Student: The target is prefoldin subunit alpha from an unclassified Candidatus Bathyarchaeota.

Target sequence: MSQEQERQLRRLVTEIRMMEGTVQMLEQRLQLLNATVAELRLAQGSLGDLRDVEPESNLLVPVGGGVFVNARLGDISKIVVGVGAGVSVEMGHEEAAGDIGERLQEMEKAQESVQEQLGQIYAQLETHQGMAERLSAEIQNAIQGAR

Starting minibinder sequence: MSKVEKLLKAAKDFLDKLKELYDEFDDEAKSLYQGIKAQYKQMKETKDEKLQRLYFAIIILTAKELAVSAAKVNPNLGQQVDALYQELIATLNQ

Computed backbone of the complex, before any changes:
């Protein structure tokens, strides 16, 4: 009886450790997705704002190595959009906004999926922790009762 | 507080926290910090809210570059800057 309870507790502890590792991995992925979603929302909003910004507005442009140059906002009728693998494509403003919107939807969907997975594993973790706490108390009571 | 006022506060808080790390930065990271500071000054000086939001977007992009640069100096420093970057970009969801 006590030996069986100790085996059960060891199994629960092992399962809890595995779930904690999965939580850490999913939390890291969620943090990256949150940042990516926020960056895409920033791009989407910036494209919208560009339509109404006064031409020749001043911008600071980083050119590498911590060097910045002053520049003026030019023609915004065509937008250069990075499409992955180090490739960029020039497209119209409406087309660029659509592309960013599609990417945003994909990342928001991934974000929701990870949040759901975290919710499920948090619930499982809480259940296993409760089981381990109850079993630990039973083992402790059995020890004190034998004394 | 207006949306732009929240962004201005977030950018200021970000710069204040980066200042505590400044001495650990190499020359590249220090220059990126100064660029963010200059961009923040432009953001404060204009009354055009759409331009202010664009300047904030540039601050965000430069902050991401700063986090990468800081990681080259020291992984722990990179993690600290990345945590501050994450706080800054989270402001966009408020």
């Amino acid at each position: 009886m006590s030996q069986e309870q100790e085996r059960q507790l060891r199994r629960l502890v092992t399962e809890i450790r595995m779930m904690e590792g999965t939580v850490q991995m999913l939390e890291q992925r969620l943090q990256l997705l949150n940042a990516t979603v926020a960056e895409l929302r920033l791009a989407q909003g910036s494209l919208g704002d560009l339509r109404d910004v006064e031409p020749e507005s001043n911008l600071l442009v980083p050119v590498g190595g911590g060097v910045f140059v002053n520049a003026r906002l030019g023609d915004i009728s065509k937008i250069v959009v990075g499409v992955g693998a180090g490739v960029s494509v020039e497209m119209g403003h409406e087309e660029a906004a659509g592309d960013i919107g599609e990417r945003l939807q994909e990342m928001e969907k991934a974000q929701e999926s990870v949040q759901e997975q975290l919710g499920q594993i948090y619930a499982q973790l809480e259940t296993h922790q409760g089981m381990a706490e109850r079993l630990s108390a039973e083992i402790q009571n059995a020890i004190q009762g034998a004394r | 507080m207006s949306k732009v006022e929240k962004l201005l506060k977030a950018a200021k808080d970000f710069l204040d926290k980066l200042k505590e790390l400044y001495d650990e930065f190499d020359d590249e990271a220090k220059s990126l910090y100064q660029g963010i500071k200059a961009q923040y000054k432009q953001m404060k000086e204009t009354k055009d809210e759409k331009l202010q939001r664009l300047y904030f977007a540039i601050i965000i992009l430069t902050a991401k570059e700063l986090a990468v640069s800081a990681a080259k100096v020291n992984p722990n420093l990179g993690q600290q800057v990345d945590a501050l970057y994450q706080e800054l970009i989270a402001t966009l969801n408020q």

Tutor: All the structures and binding outcomes we discuss are computed predictions, not measurements.

Student: Consider G35L with Y85L in the binder. Does the pair raise, lower, or preserve binding to the target?

Tutor: It lowers predicted binding, so the starting design remains our template. G35 in helix 2 grazes target L60 and F68, while Y85 in helix 4 hydrogen-bonds to target E39. The mutant has no reliable docked structure. Leucine may crowd position 35, or the missing hydroxyl at 85 may matter, but this pair cannot separate the two.

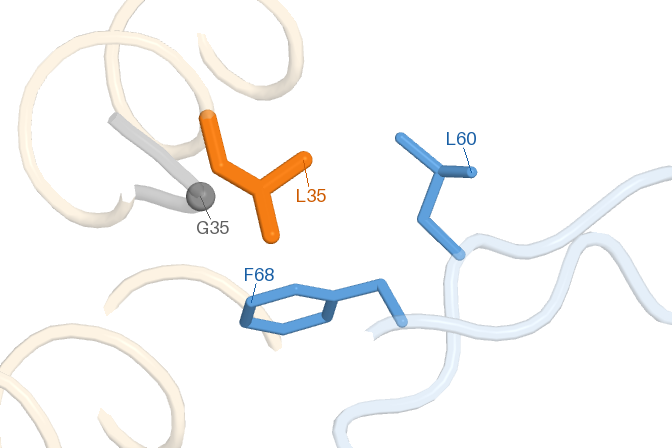
G35L beside target L60 and F68, with the old side chain gray, the new one orange and target residues blue. Throughout, dashed lines are the polar contacts of just the one model drawn; the text goes by what most predictions agree on, which may be fewer bonds.

Student: Tighter or looser binding after A57V?

Tutor: Looser, as modelled, and the template stays. A57 in helix 3 rests against target L42, and with valine the binder cannot be placed with confidence. The spot may be too snug for a branched side chain.

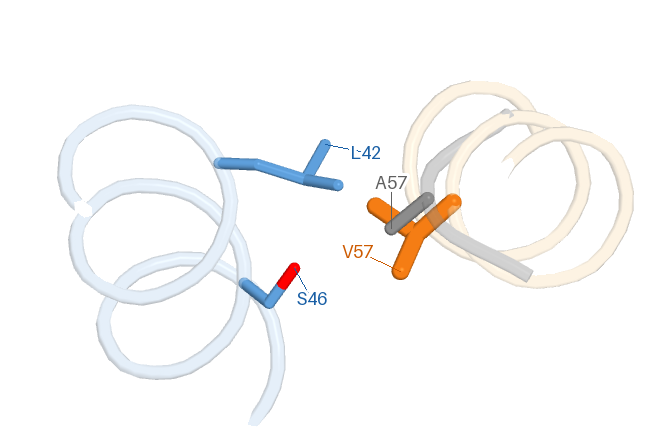
A57V with target L42 and S46.

Student: Predict the outcome of K50H on complex formation.

Tutor: Complex formation is predicted to be favoured, and this mutant becomes the template. K50 in helix 3 lies against target D49 and D52, forming a salt bridge with the latter. Histidine touches both but trades the bridge for a hydrogen bond to D49, so its shorter, polar side chain may fit this acidic patch better. Elsewhere, binder Q39 meets target L60, binder L32 leaves target F68, and binder Y85 loses its hydrogen bond.

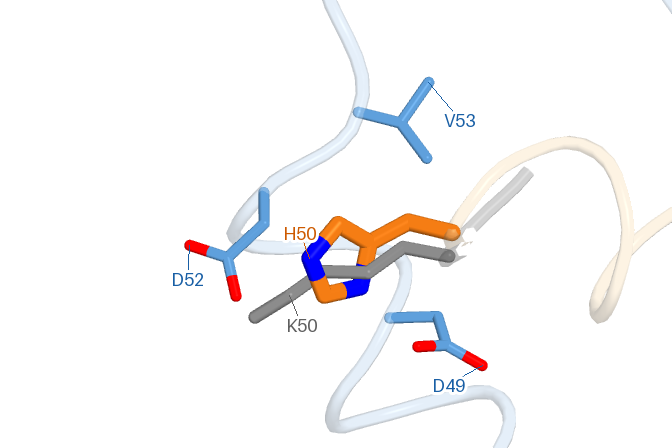
K50H with target D49, D52 and V53.

Student: Can you tell me whether binding gets worse or better with K64R?

Tutor: Most likely neither, by prediction, so lysine stays. K64 in helix 3 forms a salt bridge with target E39. Arginine keeps it and adds packing there, to no evident benefit.

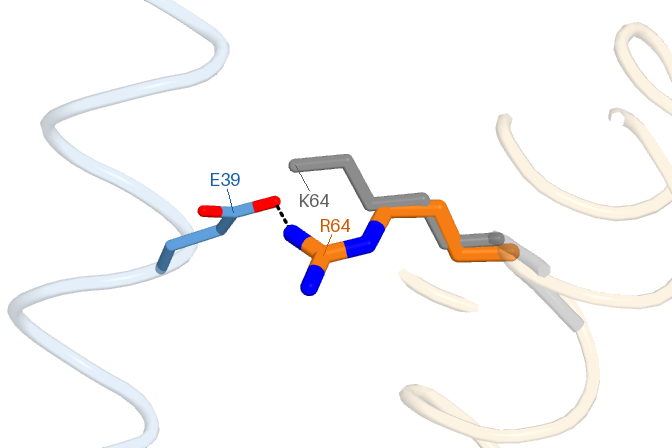
K64R with target E39.

Student: Is binding diminished in the E65Q mutant?

Tutor: No, it is predicted to be undiminished. Neither side chain at this helix 3 position makes lasting contact with the target, which may be why the charge matters little. The template keeps E65.

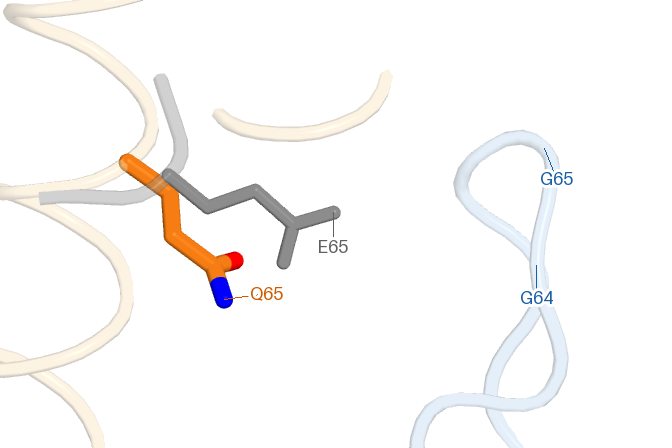
E65Q with target G64 and G65.

Student: How is the thermodynamic favourability of binding affected by E28T with S31G?

Tutor: It is computed to go up, and both helix 2 substitutions join the template. E28 has no stable contact, whereas T28 sits against target G65. S31 leans on target G66, while G31 only brushes G66 and F68. Binder L32 regains target F68, and binder Y55 slips off target L59. Smaller side chains may let the helix settle against this glycine-rich loop, though neither substitution can be credited alone.

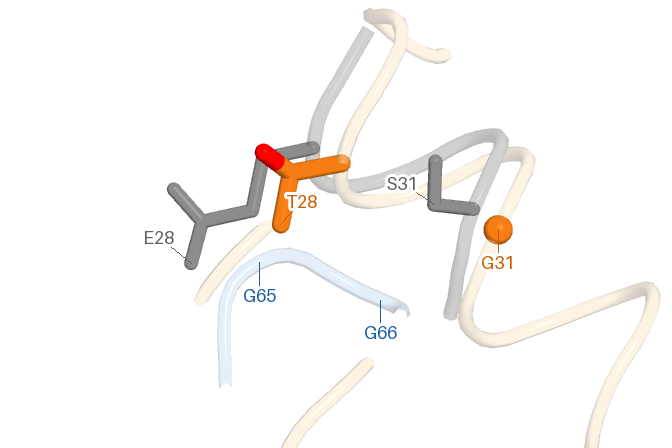
E28T and S31G with target G65 and G66.

Student: Consider L92Y. Does it raise, lower, or preserve binding?

Tutor: It raises predicted binding, and Y92 is carried forward. Both residues pack against target L42 from helix 4, but the broad ring may cover that hydrophobic side chain better. The neighbouring binder N93 also shifts its hydrogen bond from target R41 to the backbone of target A38, and now lies against R41.

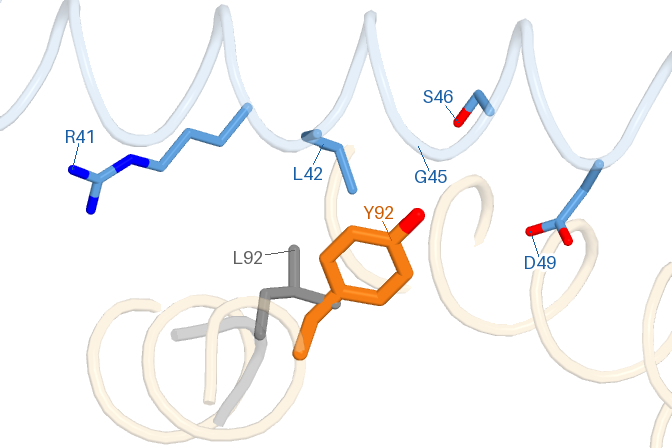
L92Y with target R41, L42, G45, S46 and D49.

Student: Tighter or looser binding after T46S?

Tutor: Neither, really, in the prediction. This binder loop position has no persistent target contact with either side chain, and the template keeps threonine.

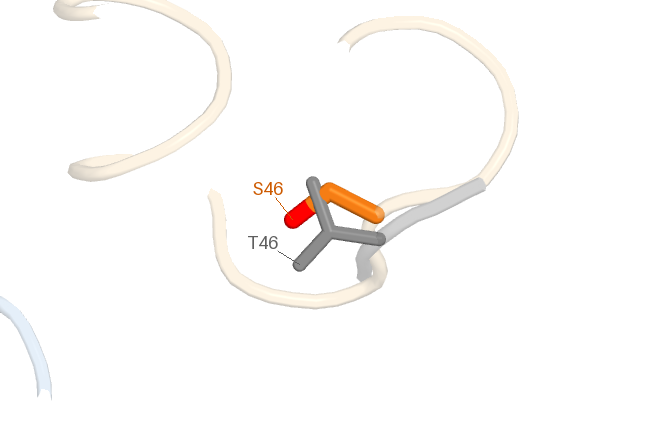
T46S, with no target residue near enough to draw.

Student: Predict the outcome of K64R on the current template.

Tutor: It is again predicted to leave complex formation unaffected, so K64 stays. Both residues form the salt bridge to target E39, suggesting that either positive side chain serves.

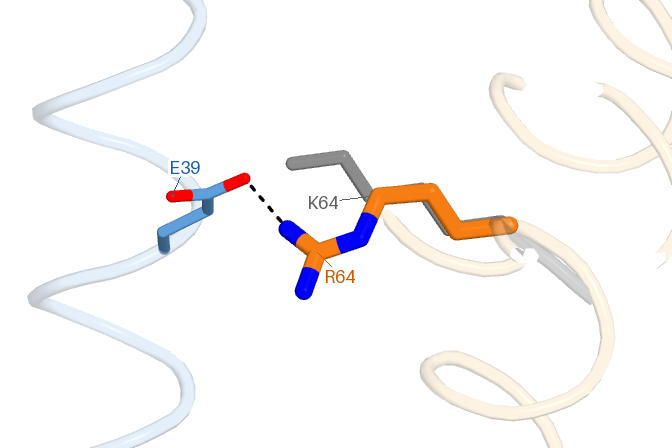
K64R beside target E39.

Student: Does binding get worse or better with Y92L plus N93M?

Tutor: Worse is the prediction, so the template is unchanged. L92 still meets target L42. M93 packs against target A38 and R41 but lacks asparagine's hydrogen bond to the A38 backbone. Undoing the helpful tyrosine probably contributes, and the lost bond may too, but the effect of N93M is not isolated.

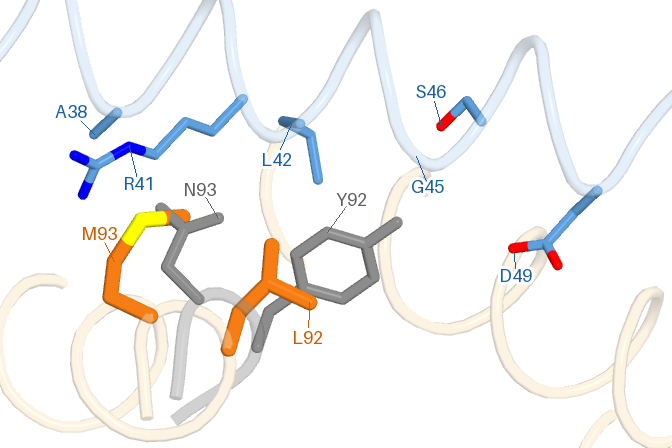
Y92L and N93M with target A38, R41, L42 and nearby residues.

Student: Is binding diminished in the Y85F mutant?

Tutor: No, it is undiminished as modelled, and Y85 stays. In this template the tyrosine only skims target E39, and phenylalanine makes no consistent contact. With the hydrogen bond already gone, the hydroxyl seems to add little.

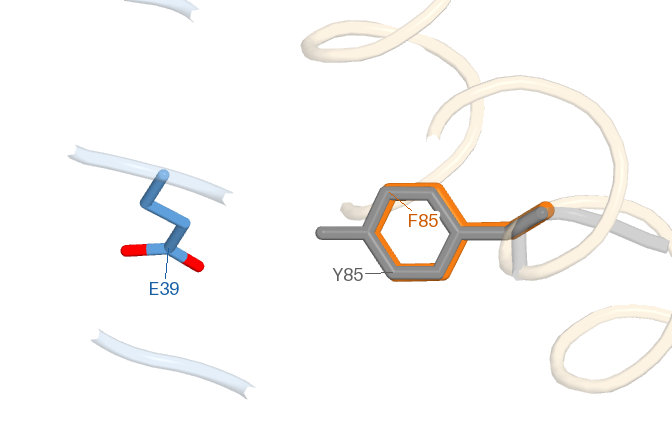
Y85F with target E39.

Student: How is the favourability of binding affected by L32E with I58L?

Tutor: It is computed to be unaffected, and neither substitution is kept. L32 nestles against target G66 and F68, which glutamate hardly reaches. In helix 3, L58 packs against target L59, which I58 only grazes. Binder Q39 and D48 gain hydrogen bonds to the backbones of target L60 and E54 respectively, binder H50 meets target V53, and binder Q42 leaves target L60. Gains and losses may cancel.

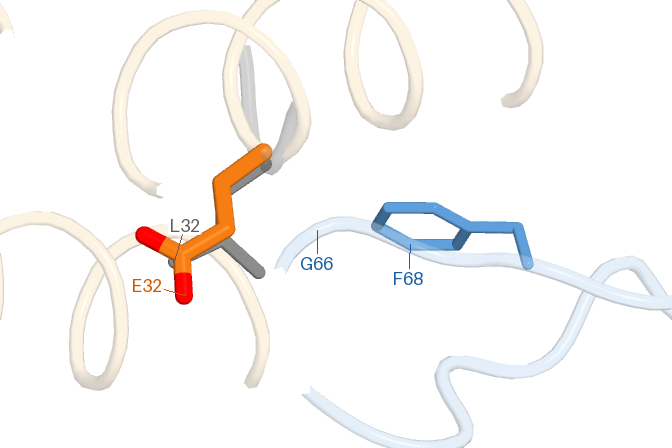
L32E with target G66 and F68.

Student: Consider L51F with Y55H. Does the pair raise, lower, or preserve binding?

Tutor: It lowers predicted binding, so the template stands. L51 in helix 3 touches target V53 and S57, and phenylalanine extends that to N58 and L59. Y55 hydrogen-bonds to the backbone of target N58, whereas H55 makes only glancing contact there. Binder L54 also gains target D49, L50 and V53. The added packing does not pay off, perhaps because of the ring's bulk or the lost bond.

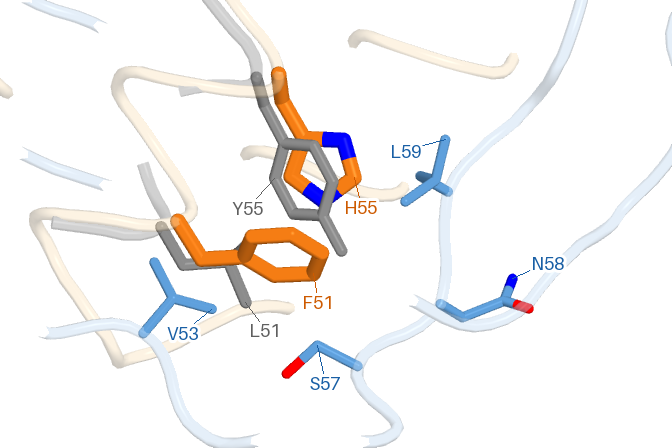
L51F and Y55H with target V53, S57, N58 and L59.

Student: Tighter or looser binding after A57I?

Tutor: Looser, by prediction, so alanine stays. Isoleucine keeps the contact with target L42 and adds S46, but binder L61 loses target L42 and binder I89 loses target A38. As with valine, extra bulk plausibly holds the helices apart.

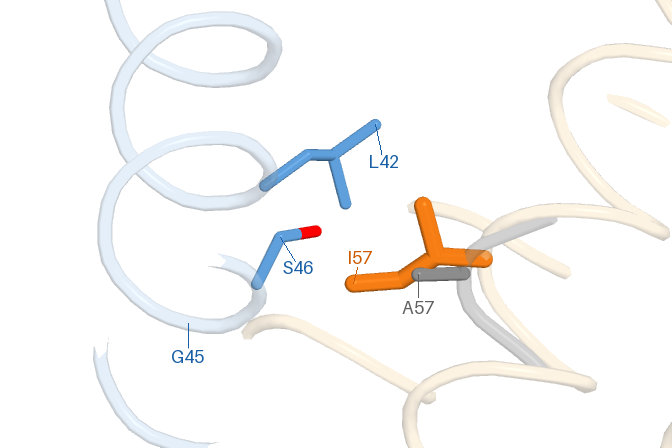
A57I with target L42, G45 and S46.

Student: Predict the outcome of Y55H alone.

Tutor: It is predicted to leave complex formation unaffected, and Y55 stays. Histidine gives up the bond to the target N58 backbone but packs against target L59. Possibly in compensation, binder Q39 hydrogen-bonds to the target L60 backbone, and binder Q42 to target N58 and N70. This points to L51F, alone or in combination, as the trouble in the earlier pair.

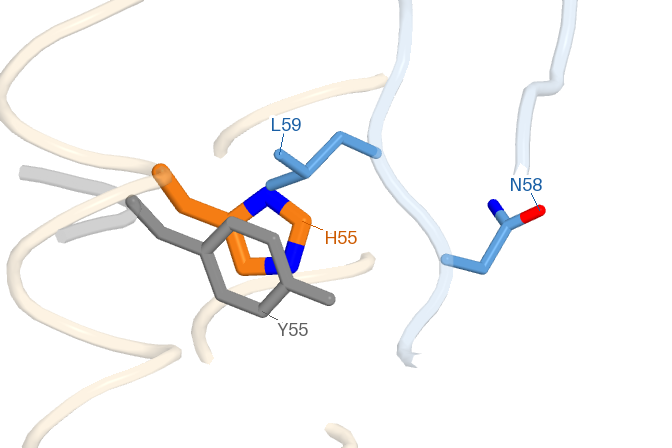
Y55H with target N58 and L59.

Student: Which design is best overall?

Tutor: The template carrying E28T, S31G, K50H and L92Y. It is predicted to bind far better than the start, with a confidently modelled interface.

Final sequence: MSKVEKLLKAAKDFLDKLKELYDEFDDTAKGLYQGIKAQYKQMKETKDEHLQRLYFAIIILTAKELAVSAAKVNPNLGQQVDALYQELIATYNQ

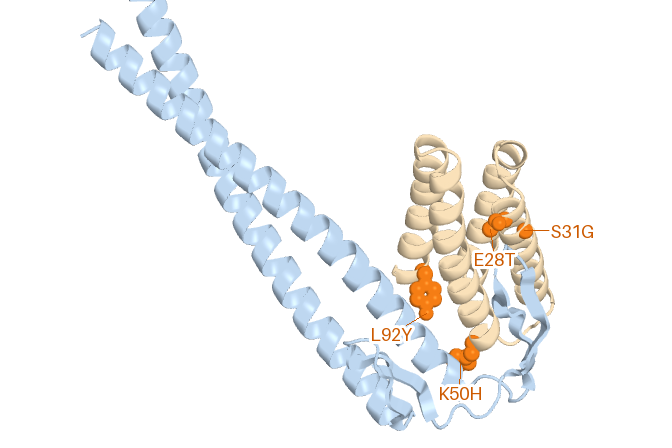
The final complex, with the target pale blue, the binder pale orange and side chains that differ from the start as orange spheres.

Student: What does this target want from a binder?

Tutor: The predictions favour a close hydrophobic fit around target L42, supplied by binder A57, I60, L61 and Y92. Position 57 does best small, and tyrosine beats leucine at 92. Beside them, binder I89 covers target A38, and binder N93 bonds to its backbone.

For the target's acidic residues, they favour polar or positive partners: binder H50 at D49 and D52, binder R53 at D49, and lysine or arginine at position 64 opposite E39.

Along the target's loop and strands, they favour the binder's compact T28 and G31 together near G65 and G66. Binder L32 and T62 cover target F68, binder L51 meets target V53 and S57, and either tyrosine or histidine serves at 55.

They disfavour valine or isoleucine at 57, and the pairs G35L with Y85L, L51F with Y55H, and Y92L with N93M. Substitutions without steady target contact, at binder positions 46 and 65, bring no predicted gain.